Side-chain swaps in a nanobody against fish erythropoietin

Target, erythropoietin from Clupeocephala: MLQKTGRGLLALLLIVLEWTRPGLPTPLRPICDLRVLDHFIKEARDAEVAMKSCREGCSLSDSVTVPQTTVDFDVWEKKNALEQAQEVQSGLWLLQQALSLLRTSVTNTAMHSHIDNSIRNLLSINAVLRSLNIQEYTPPASTAGLEGTWRVSSATDLLQVHVNFLRGKVRLLLLDAQACQQDVS

Starting binder, a 126-residue nanobody: QVQLVESGGGPVEAGGSLRLSCAASGRNLRKYALAWFRQAPGKEREFLSVLTWFDGEISIADSVKGRFTMSRDPAKITVYLQMNGLKPEDTAVYYCAATRILGFGKYGDPSLYDDWGQGTQVTVSS

Backbone model:
Amino acid sequence: MLQKTGRGLLALLLIVLEWTRPGLPTPLRPICDLRVLDHFIKEARDAEVAMKSCREGCSLSDSVTVPQTTVDFDVWEKKNALEQAQEVQSGLWLLQQALSLLRTSVTNTAMHSHIDNSIRNLLSINAVLRSLNIQEYTPPASTAGLEGTWRVSSATDLLQVHVNFLRGKVRLLLLDAQACQQDVS
Amino acid sequence: QVQLVESGGGPVEAGGSLRLSCAASGRNLRKYALAWFRQAPGKEREFLSVLTWFDGEISIADSVKGRFTMSRDPAKITVYLQMNGLKPEDTAVYYCAATRILGFGKYGDPSLYDDWGQGTQVTVSS
């Protein structure tokens, strides 16, 4: 049983399993159904493919800071749930900043819906993480100098990092989250 | 540590097909990526394909895309390499390899892989 700390998050998956009473809705968490995450990953791949085909108006105006996507399972498994969640939340925040810059840099209007969908999907993942009673992440004042990060200067590389972050760390967090496992019995 | 056993190699005529198998045994097998490499005489190991077990995603090297496909048996922790349209230049020892690292973009580097099978010979005659 994963212990949760936030009051605003307590209305969530654990309430369903341990504190659910007759008359309370059982919340369906879209991201805890990994088919929803699979859809977000597909949309991220579609954006990457579209960006590779873009001939004009698809440049990133400045390099951006992105999270590391590589995962060593032995290291990951030794982290506790809070450490894993903080790593994912930090990466989601970095990608949100980077995709927002990309959105303002790209003038090709065919790409705008792809980038907008990707940003919306990141916000949805953040909302689920808050609802799982995971401690709130306080973003830094800037992206400069953050450890465990690196920089990319091409839009294609940014979208590739986005895909790989969702496939790796986000999926692993959700697969291992006990709150989500209690919903999937 | 995981043990990997390749099978299914052998002689085949040009244009023919073979299916290679790699059976994995050991602990924590679902947290591995499993890859196929090949090595022709006098050449470096060449990456062919990789499957990340936990999400089932497959990546195939451009050099064999369209002719080679990778698949798995979820019940047995076994992966397959289906090779169609075989050519004499496909003659090589084919290896299965495993890593516990999700190394997106790095899977072509043999040093990523901690465990290797002994290989199975594929010989394509003209």

All structures and binding effects described here were computed, and none was measured. Residues are numbered sequentially along each chain, not by an antibody scheme.

The site combined helical surfaces of the target with its T69–D72 loop. One side was basic, with R45, R167 and R171, and the other acidic, with D72, D74 and E77. The target's F73, L172 and L175 offered nonpolar surface. In the starting model, the binder's CDR2 faced the arginines and leucines, CDR1 met F73 and E77, and CDR3 ran along the loop and reached the helix bearing N164 and G168. Every swap below was made in the binder, on the running best, which was initially the starting design.

Trial 1. D55E/I101L scored far below the starting design. The binder's D55, in CDR2, had formed a salt bridge with the target's R167 and rested against R171, while I101, in CDR3, had leaned on the target's D72. The variant could not be placed reliably on the target. Both swaps kept the chemistry but altered reach or branching, so shape may have mattered, though neither could be blamed individually.

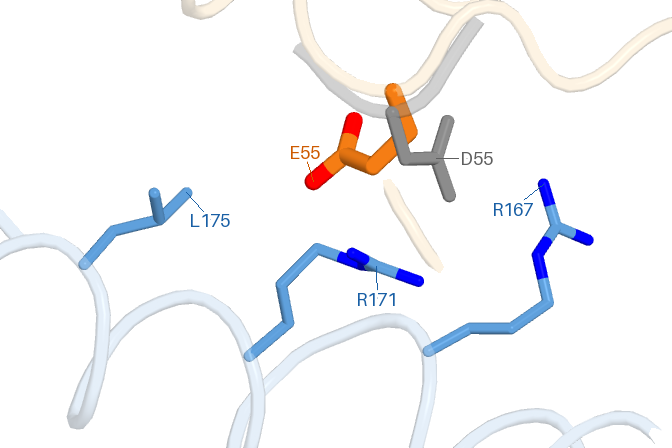
D55E overlaid on the earlier pose near the target's R167, R171 and L175, with the old side chain gray, the new one orange and target residues blue. The close-ups each come from a single predicted structure, whose polar contacts are dashed; a bond that most other predictions lack is treated as absent in the text.

Trial 2. L102D was predicted to weaken binding greatly. In CDR3, L102 had made a backbone-to-backbone hydrogen bond with the target's V71 and nestled against V71 and F73. No dependable pose emerged with aspartate. A charged group is costly to bury against nonpolar side chains, and the target's acidic D72 nearby probably made matters worse.

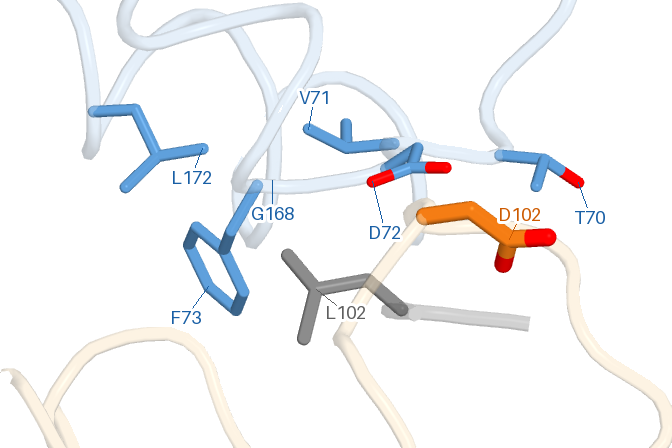
L102D overlaid on the earlier pose, with the target's V71, D72, F73 and L172.

Trial 3. With I101E, computed binding went down. The glutamate still lay against the target's D72, as the isoleucine had, but now put one negative charge close to another. Repulsion was the likely cost.

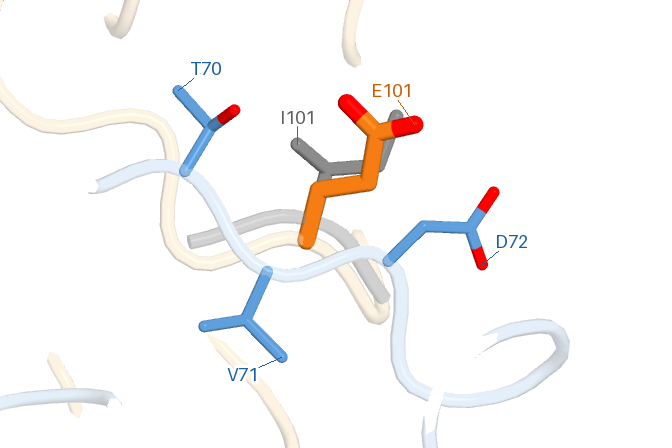
I101E beside the target's T70, V71 and D72.

Trial 4. F104Q was expected to be a weaker binder. The CDR3 phenylalanine had spanned the target's T69, N164, R167 and G168. Glutamine gained a hydrogen bond to N164 but touched only that residue. The polar bond apparently did not repay the loss of a broad ring lying between loop and helix, where glycine leaves room for a close approach.

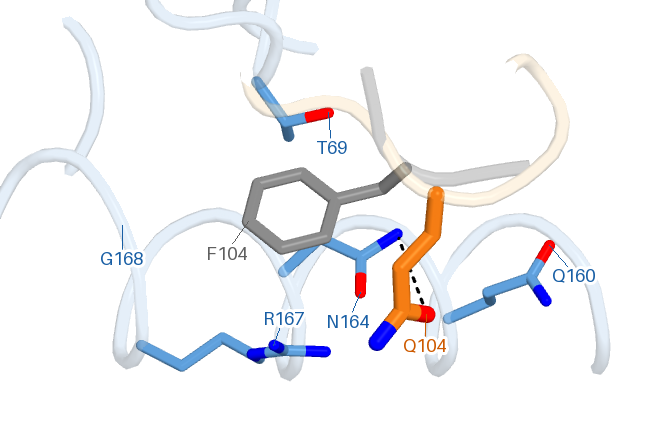
F104Q among the target's T69, N164, R167 and G168.

Trial 5. K31R was predicted to strengthen binding. The CDR1 lysine had rested on the target's F73 and formed a salt bridge with E77. Arginine kept the F73 contact and paired with D176 instead. Its longer reach and flat, charged tip may have suited an aromatic ring flanked by acids. This variant became the running best.

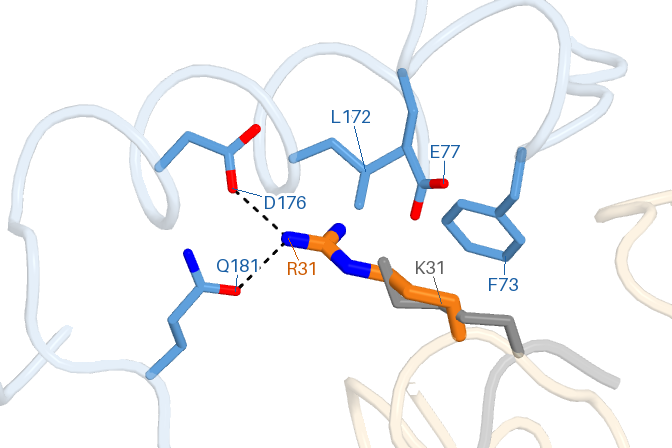
K31R with the target's F73, E77, L172 and D176.

Trial 6. G105P scored far below the running best. The CDR3 glycine had no lasting contact with the target, whereas proline touched the target's T70. Salt bridges also appeared from the binder's R31 to the target's E77 and from the binder's E57 to the target's R167. These gains did not explain the drop. Proline may have restricted a backbone that needed glycine's freedom.

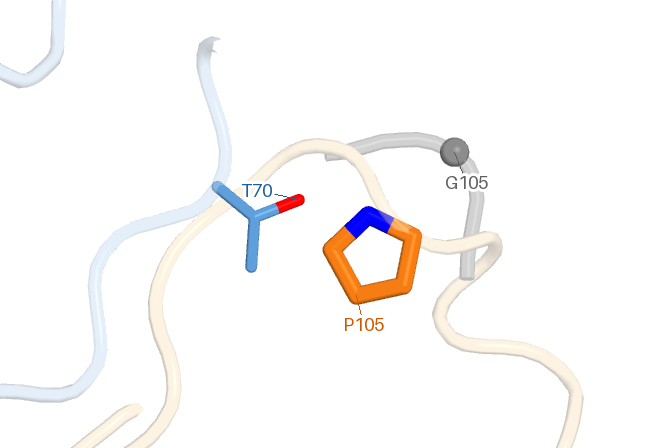
G105P near the target's T70, with the old binder superimposed on the new pose.

Trial 7. Computed binding went up with G103R. Both glycine and arginine at this CDR3 position only grazed the target's T70, so direct contact offered little explanation. Elsewhere, the binder's R31 gained a salt bridge with E77, F54 reached F73, and F104 took up contact with V71 as L102 lost its side-chain contact there. A small resettling of the loops may have helped. G103R joined K31R in the running best.

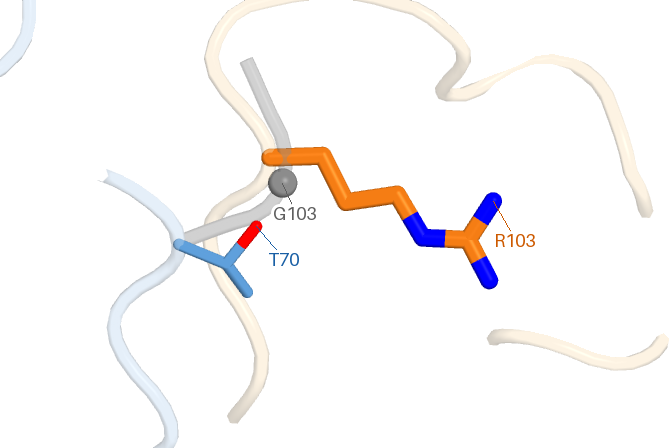
G103R next to the target's T70.

Trial 8. E57P was predicted to diminish binding sharply. In CDR2, E57 had formed a salt bridge with the target's R45 and lain against R167. The proline variant had no trustworthy placement. The swap removed an acid facing a basic patch and also constrained the backbone, and either could have been responsible.

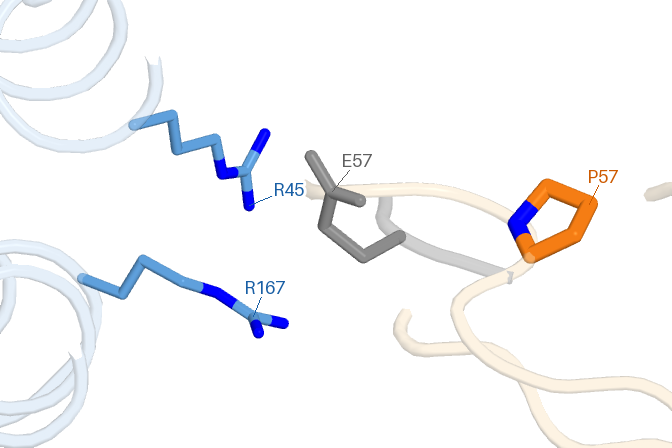
E57P overlaid on the earlier pose, with the target's R45 and R167.

Trial 9. D55E/F104R was expected to be a much weaker binder. The binder's D55 had paired with the target's R167, and F104 had covered T69, V71, N164, R167 and G168. The prediction did not settle on a bound arrangement. Arginine at 104 would bring positive charge toward R167, a plausible penalty, but its effect could not be separated from that of D55E.

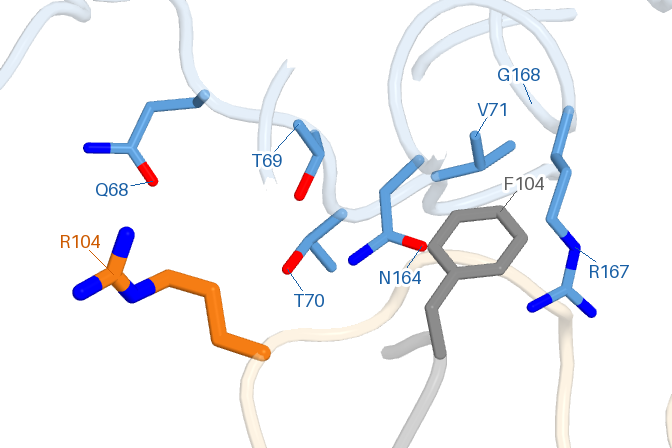
F104R overlaid on the earlier pose, with the target's T69, V71, N164, R167 and G168.

Trial 10. D55S scored far below the running best, and its position on the target was uncertain. Serine is shorter than aspartate and uncharged, so it could not preserve the salt bridge to the target's R167. In this version of the binder, that pairing may have helped hold CDR2 against R167 and R171.

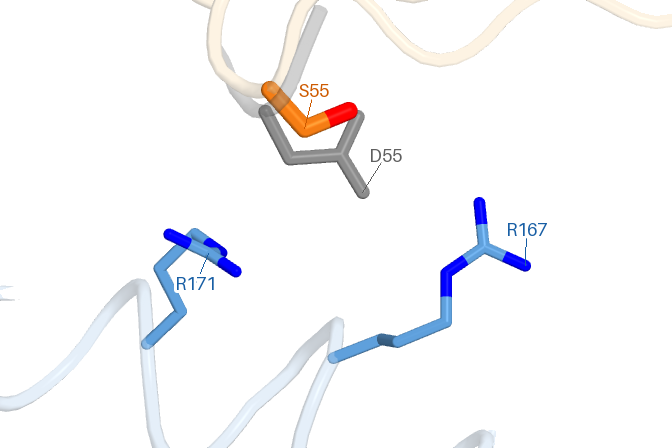
D55S overlaid on the earlier pose, with the target's R167 and R171.

Trial 11. L102K sent computed binding far down. The leucine had been resting on the target's F73, with its backbone bonded to V71, and the lysine variant yielded no credible pose. Since aspartate had also fared badly here, the sign of the charge seemed less important than the loss of a nonpolar side chain.

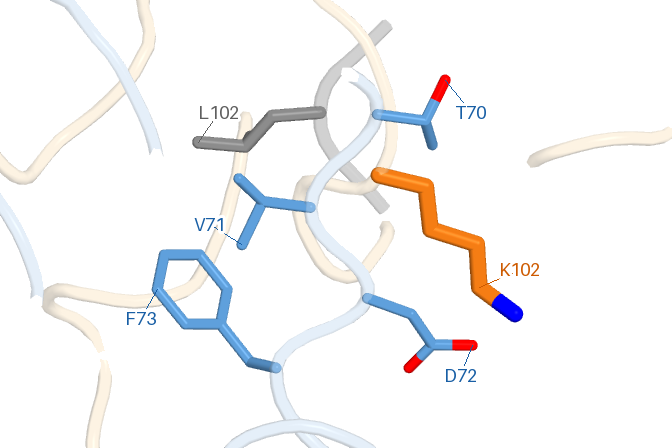
L102K overlaid on the earlier pose, along the target's T70, V71, D72 and F73.

Trial 12. L102A was predicted to weaken binding severely, again without a reliable model of the complex. Alanine is nonpolar and could in principle keep the backbone hydrogen bond to the target's V71, but it has little bulk to set against F73. Together with the charged variants, this suggested that the position needed leucine's size as well as its hydrophobicity.

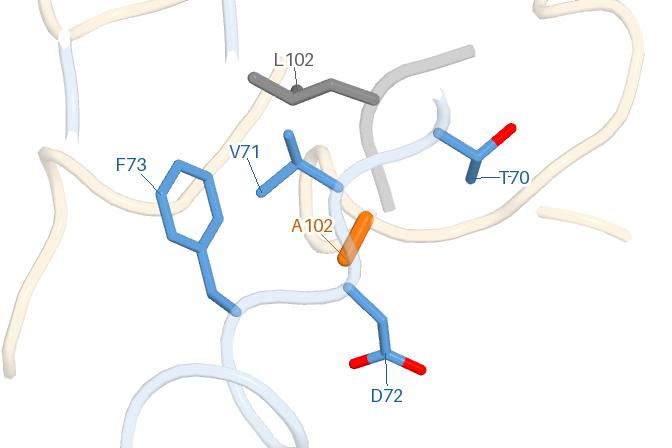
L102A overlaid on the earlier pose, along the target's T70, V71, D72 and F73.

Trial 13. D55Y/L102D scored far below the running best. The pose shifted. Tyrosine at 55 touched the target's R167 without the former salt bridge, and aspartate at 102 traded leucine's V71 and F73 contacts for a place near the like charges of D72 and D74. The binder's R100 lost its hold on F73, and R31 let go of D176. The binder's R30 moved in to meet F73, E77 and D176, which evidently did not compensate. The swaps were not separated here, although L102D had already been damaging alone.

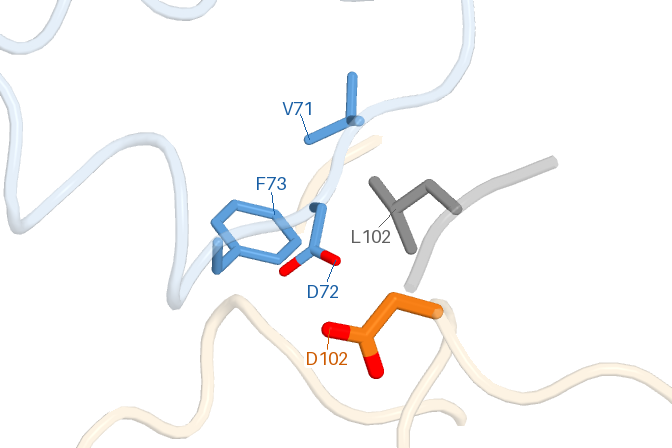
L102D near the target's V71, D72 and F73.

Trial 14. For F54V/R100F, computed binding went down steeply. In CDR2, F54 had covered the target's F73, G168, R171, L172 and L175. In CDR3, R100 had bonded to the backbone of F73, lain against F73 and D74, and formed salt bridges with D74 and E77. The variant adopted a different pose, with valine against the target's D33, L34 and L175 and the new phenylalanine making no persistent contact. Losing a large ring and a well-matched charge together probably undid the original fit.

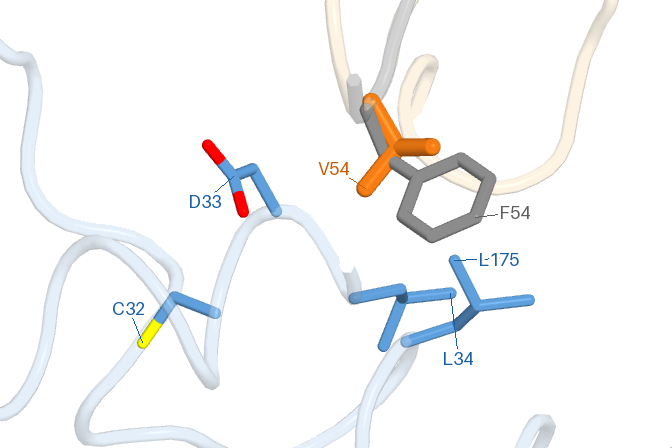
F54V with the target's C32, D33, L34 and L175, and the old binder superimposed on the new pose.

Trial 15. R100I was expected to be a far weaker binder, and no convincing pose was found. Isoleucine could not reproduce arginine's salt bridges with the target's D74 and E77, and its branched shape may have disturbed the backbone bond to F73. This single swap indicated that R100 mattered in its own right.

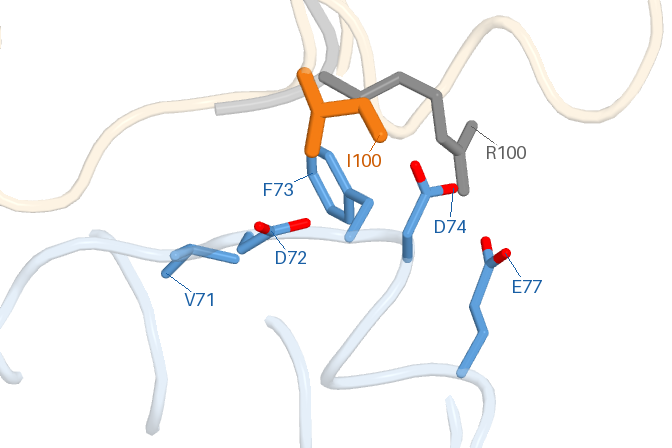
R100I overlaid on the earlier pose, with the target's D72, F73, D74 and E77.

Trial 16. T52V/Y107L was predicted to boost binding. In CDR2, T52 had hydrogen-bonded to the target's R167 in the starting design but by now only brushed it, as did valine. Position 107, in CDR3, stayed off the target with either side chain. The binder's L102 regained side-chain contact with V71 as F104 gave it up, and R103 settled against T70. The benefit may have come indirectly through loop shape, and could not be assigned to either swap. Both were carried into the running best.

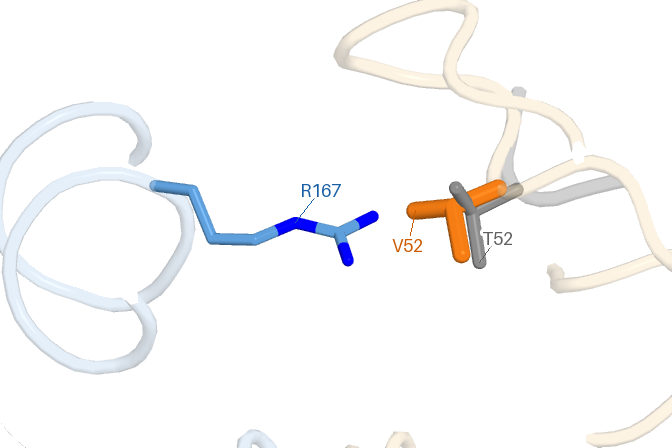
T52V beside the target's R167.

Trial 17. R30D/D55S scored about level with the running best and was not kept. Position 30, in CDR1, had no stable target contact before or after. Serine at 55 lost the salt bridge to the target's R167 but stayed against R171, and the binder's E57 gained a salt bridge with R171. That pairing may have made up for the loss. The contrast with trial 10 suggested that the cost of D55S depended on the rest of the binder.

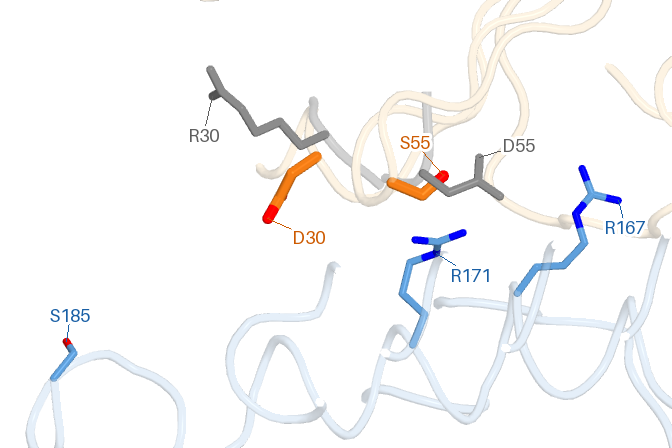
D55S and R30D, with the target's R167, R171 and S185.

Trial 18. Y32T/D55S left computed binding essentially unchanged and was also set aside. Position 32, in CDR1, only skimmed the target's F73 as either tyrosine or threonine. Serine again gave up the R167 salt bridge while touching R171, the binder's E57 again paired with R171, and R103 slipped off T70. Tolerance of D55S alongside different partner swaps pointed toward the shared T52V/Y107L background, although D55S was never tested there alone.

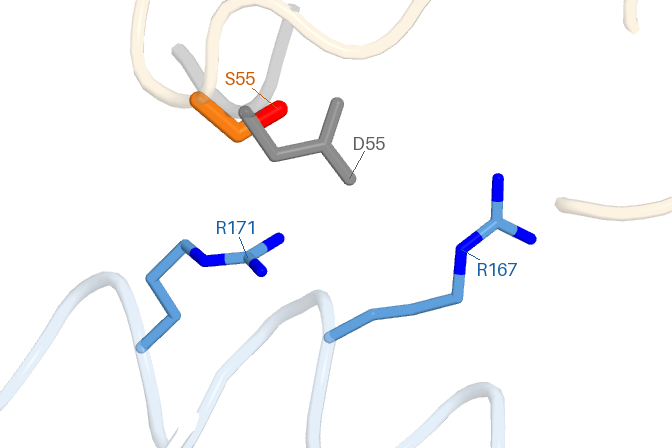
D55S near the target's R167 and R171.

The overall best was the trial 16 design, carrying K31R/T52V/G103R/Y107L. It scored far above the start, and its interface was predicted with confidence.

Final binder: QVQLVESGGGPVEAGGSLRLSCAASGRNLRRYALAWFRQAPGKEREFLSVLVWFDGEISIADSVKGRFTMSRDPAKITVYLQMNGLKPEDTAVYYCAATRILRFGKLGDPSLYDDWGQGTQVTVSS

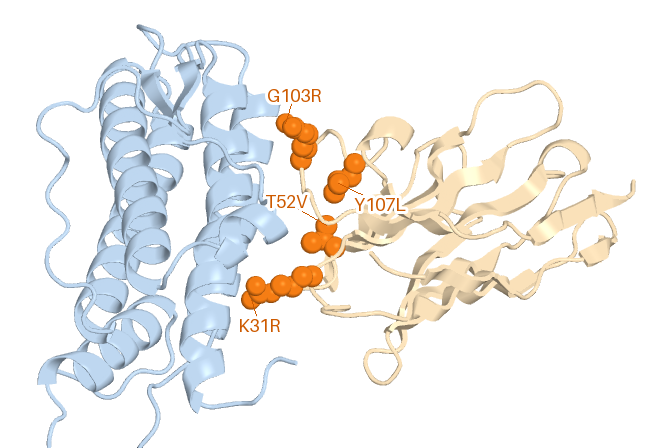
The whole final complex, with the target pale blue, the binder pale orange and the side chains that differ from the start as orange spheres.

The predictions favored a binder with substantial nonpolar side chains in the middle of the site and complementary charges on either side. Leucine at binder position 102 suited the target's V71 and F73, with its backbone bonded to V71. Phenylalanine at 104 suited the surface from T69 to N164, R167 and G168. F54 covered the patch around L172 and L175, though it was never swapped alone. On the target's acidic side, the models favored arginine at 100 for D74 and E77, and arginine at 31 for F73, E77 and D176. On the basic side, they favored E57 facing R45 and R167, with D55 as a further partner for R167 that appeared replaceable by serine when E57 also engaged R171. Arginine at 103 and the V52/L107 pair were favored too, for reasons the contacts left unclear.

The changes to avoid, by these predictions, were an acid at 101 or 102 near the target's D72, a charged or small residue at 102, loss of the ring at 104, a nonpolar replacement for R100, and proline at 57 or 105. New polar contacts did not reliably improve computed binding, particularly when they cost broad nonpolar packing.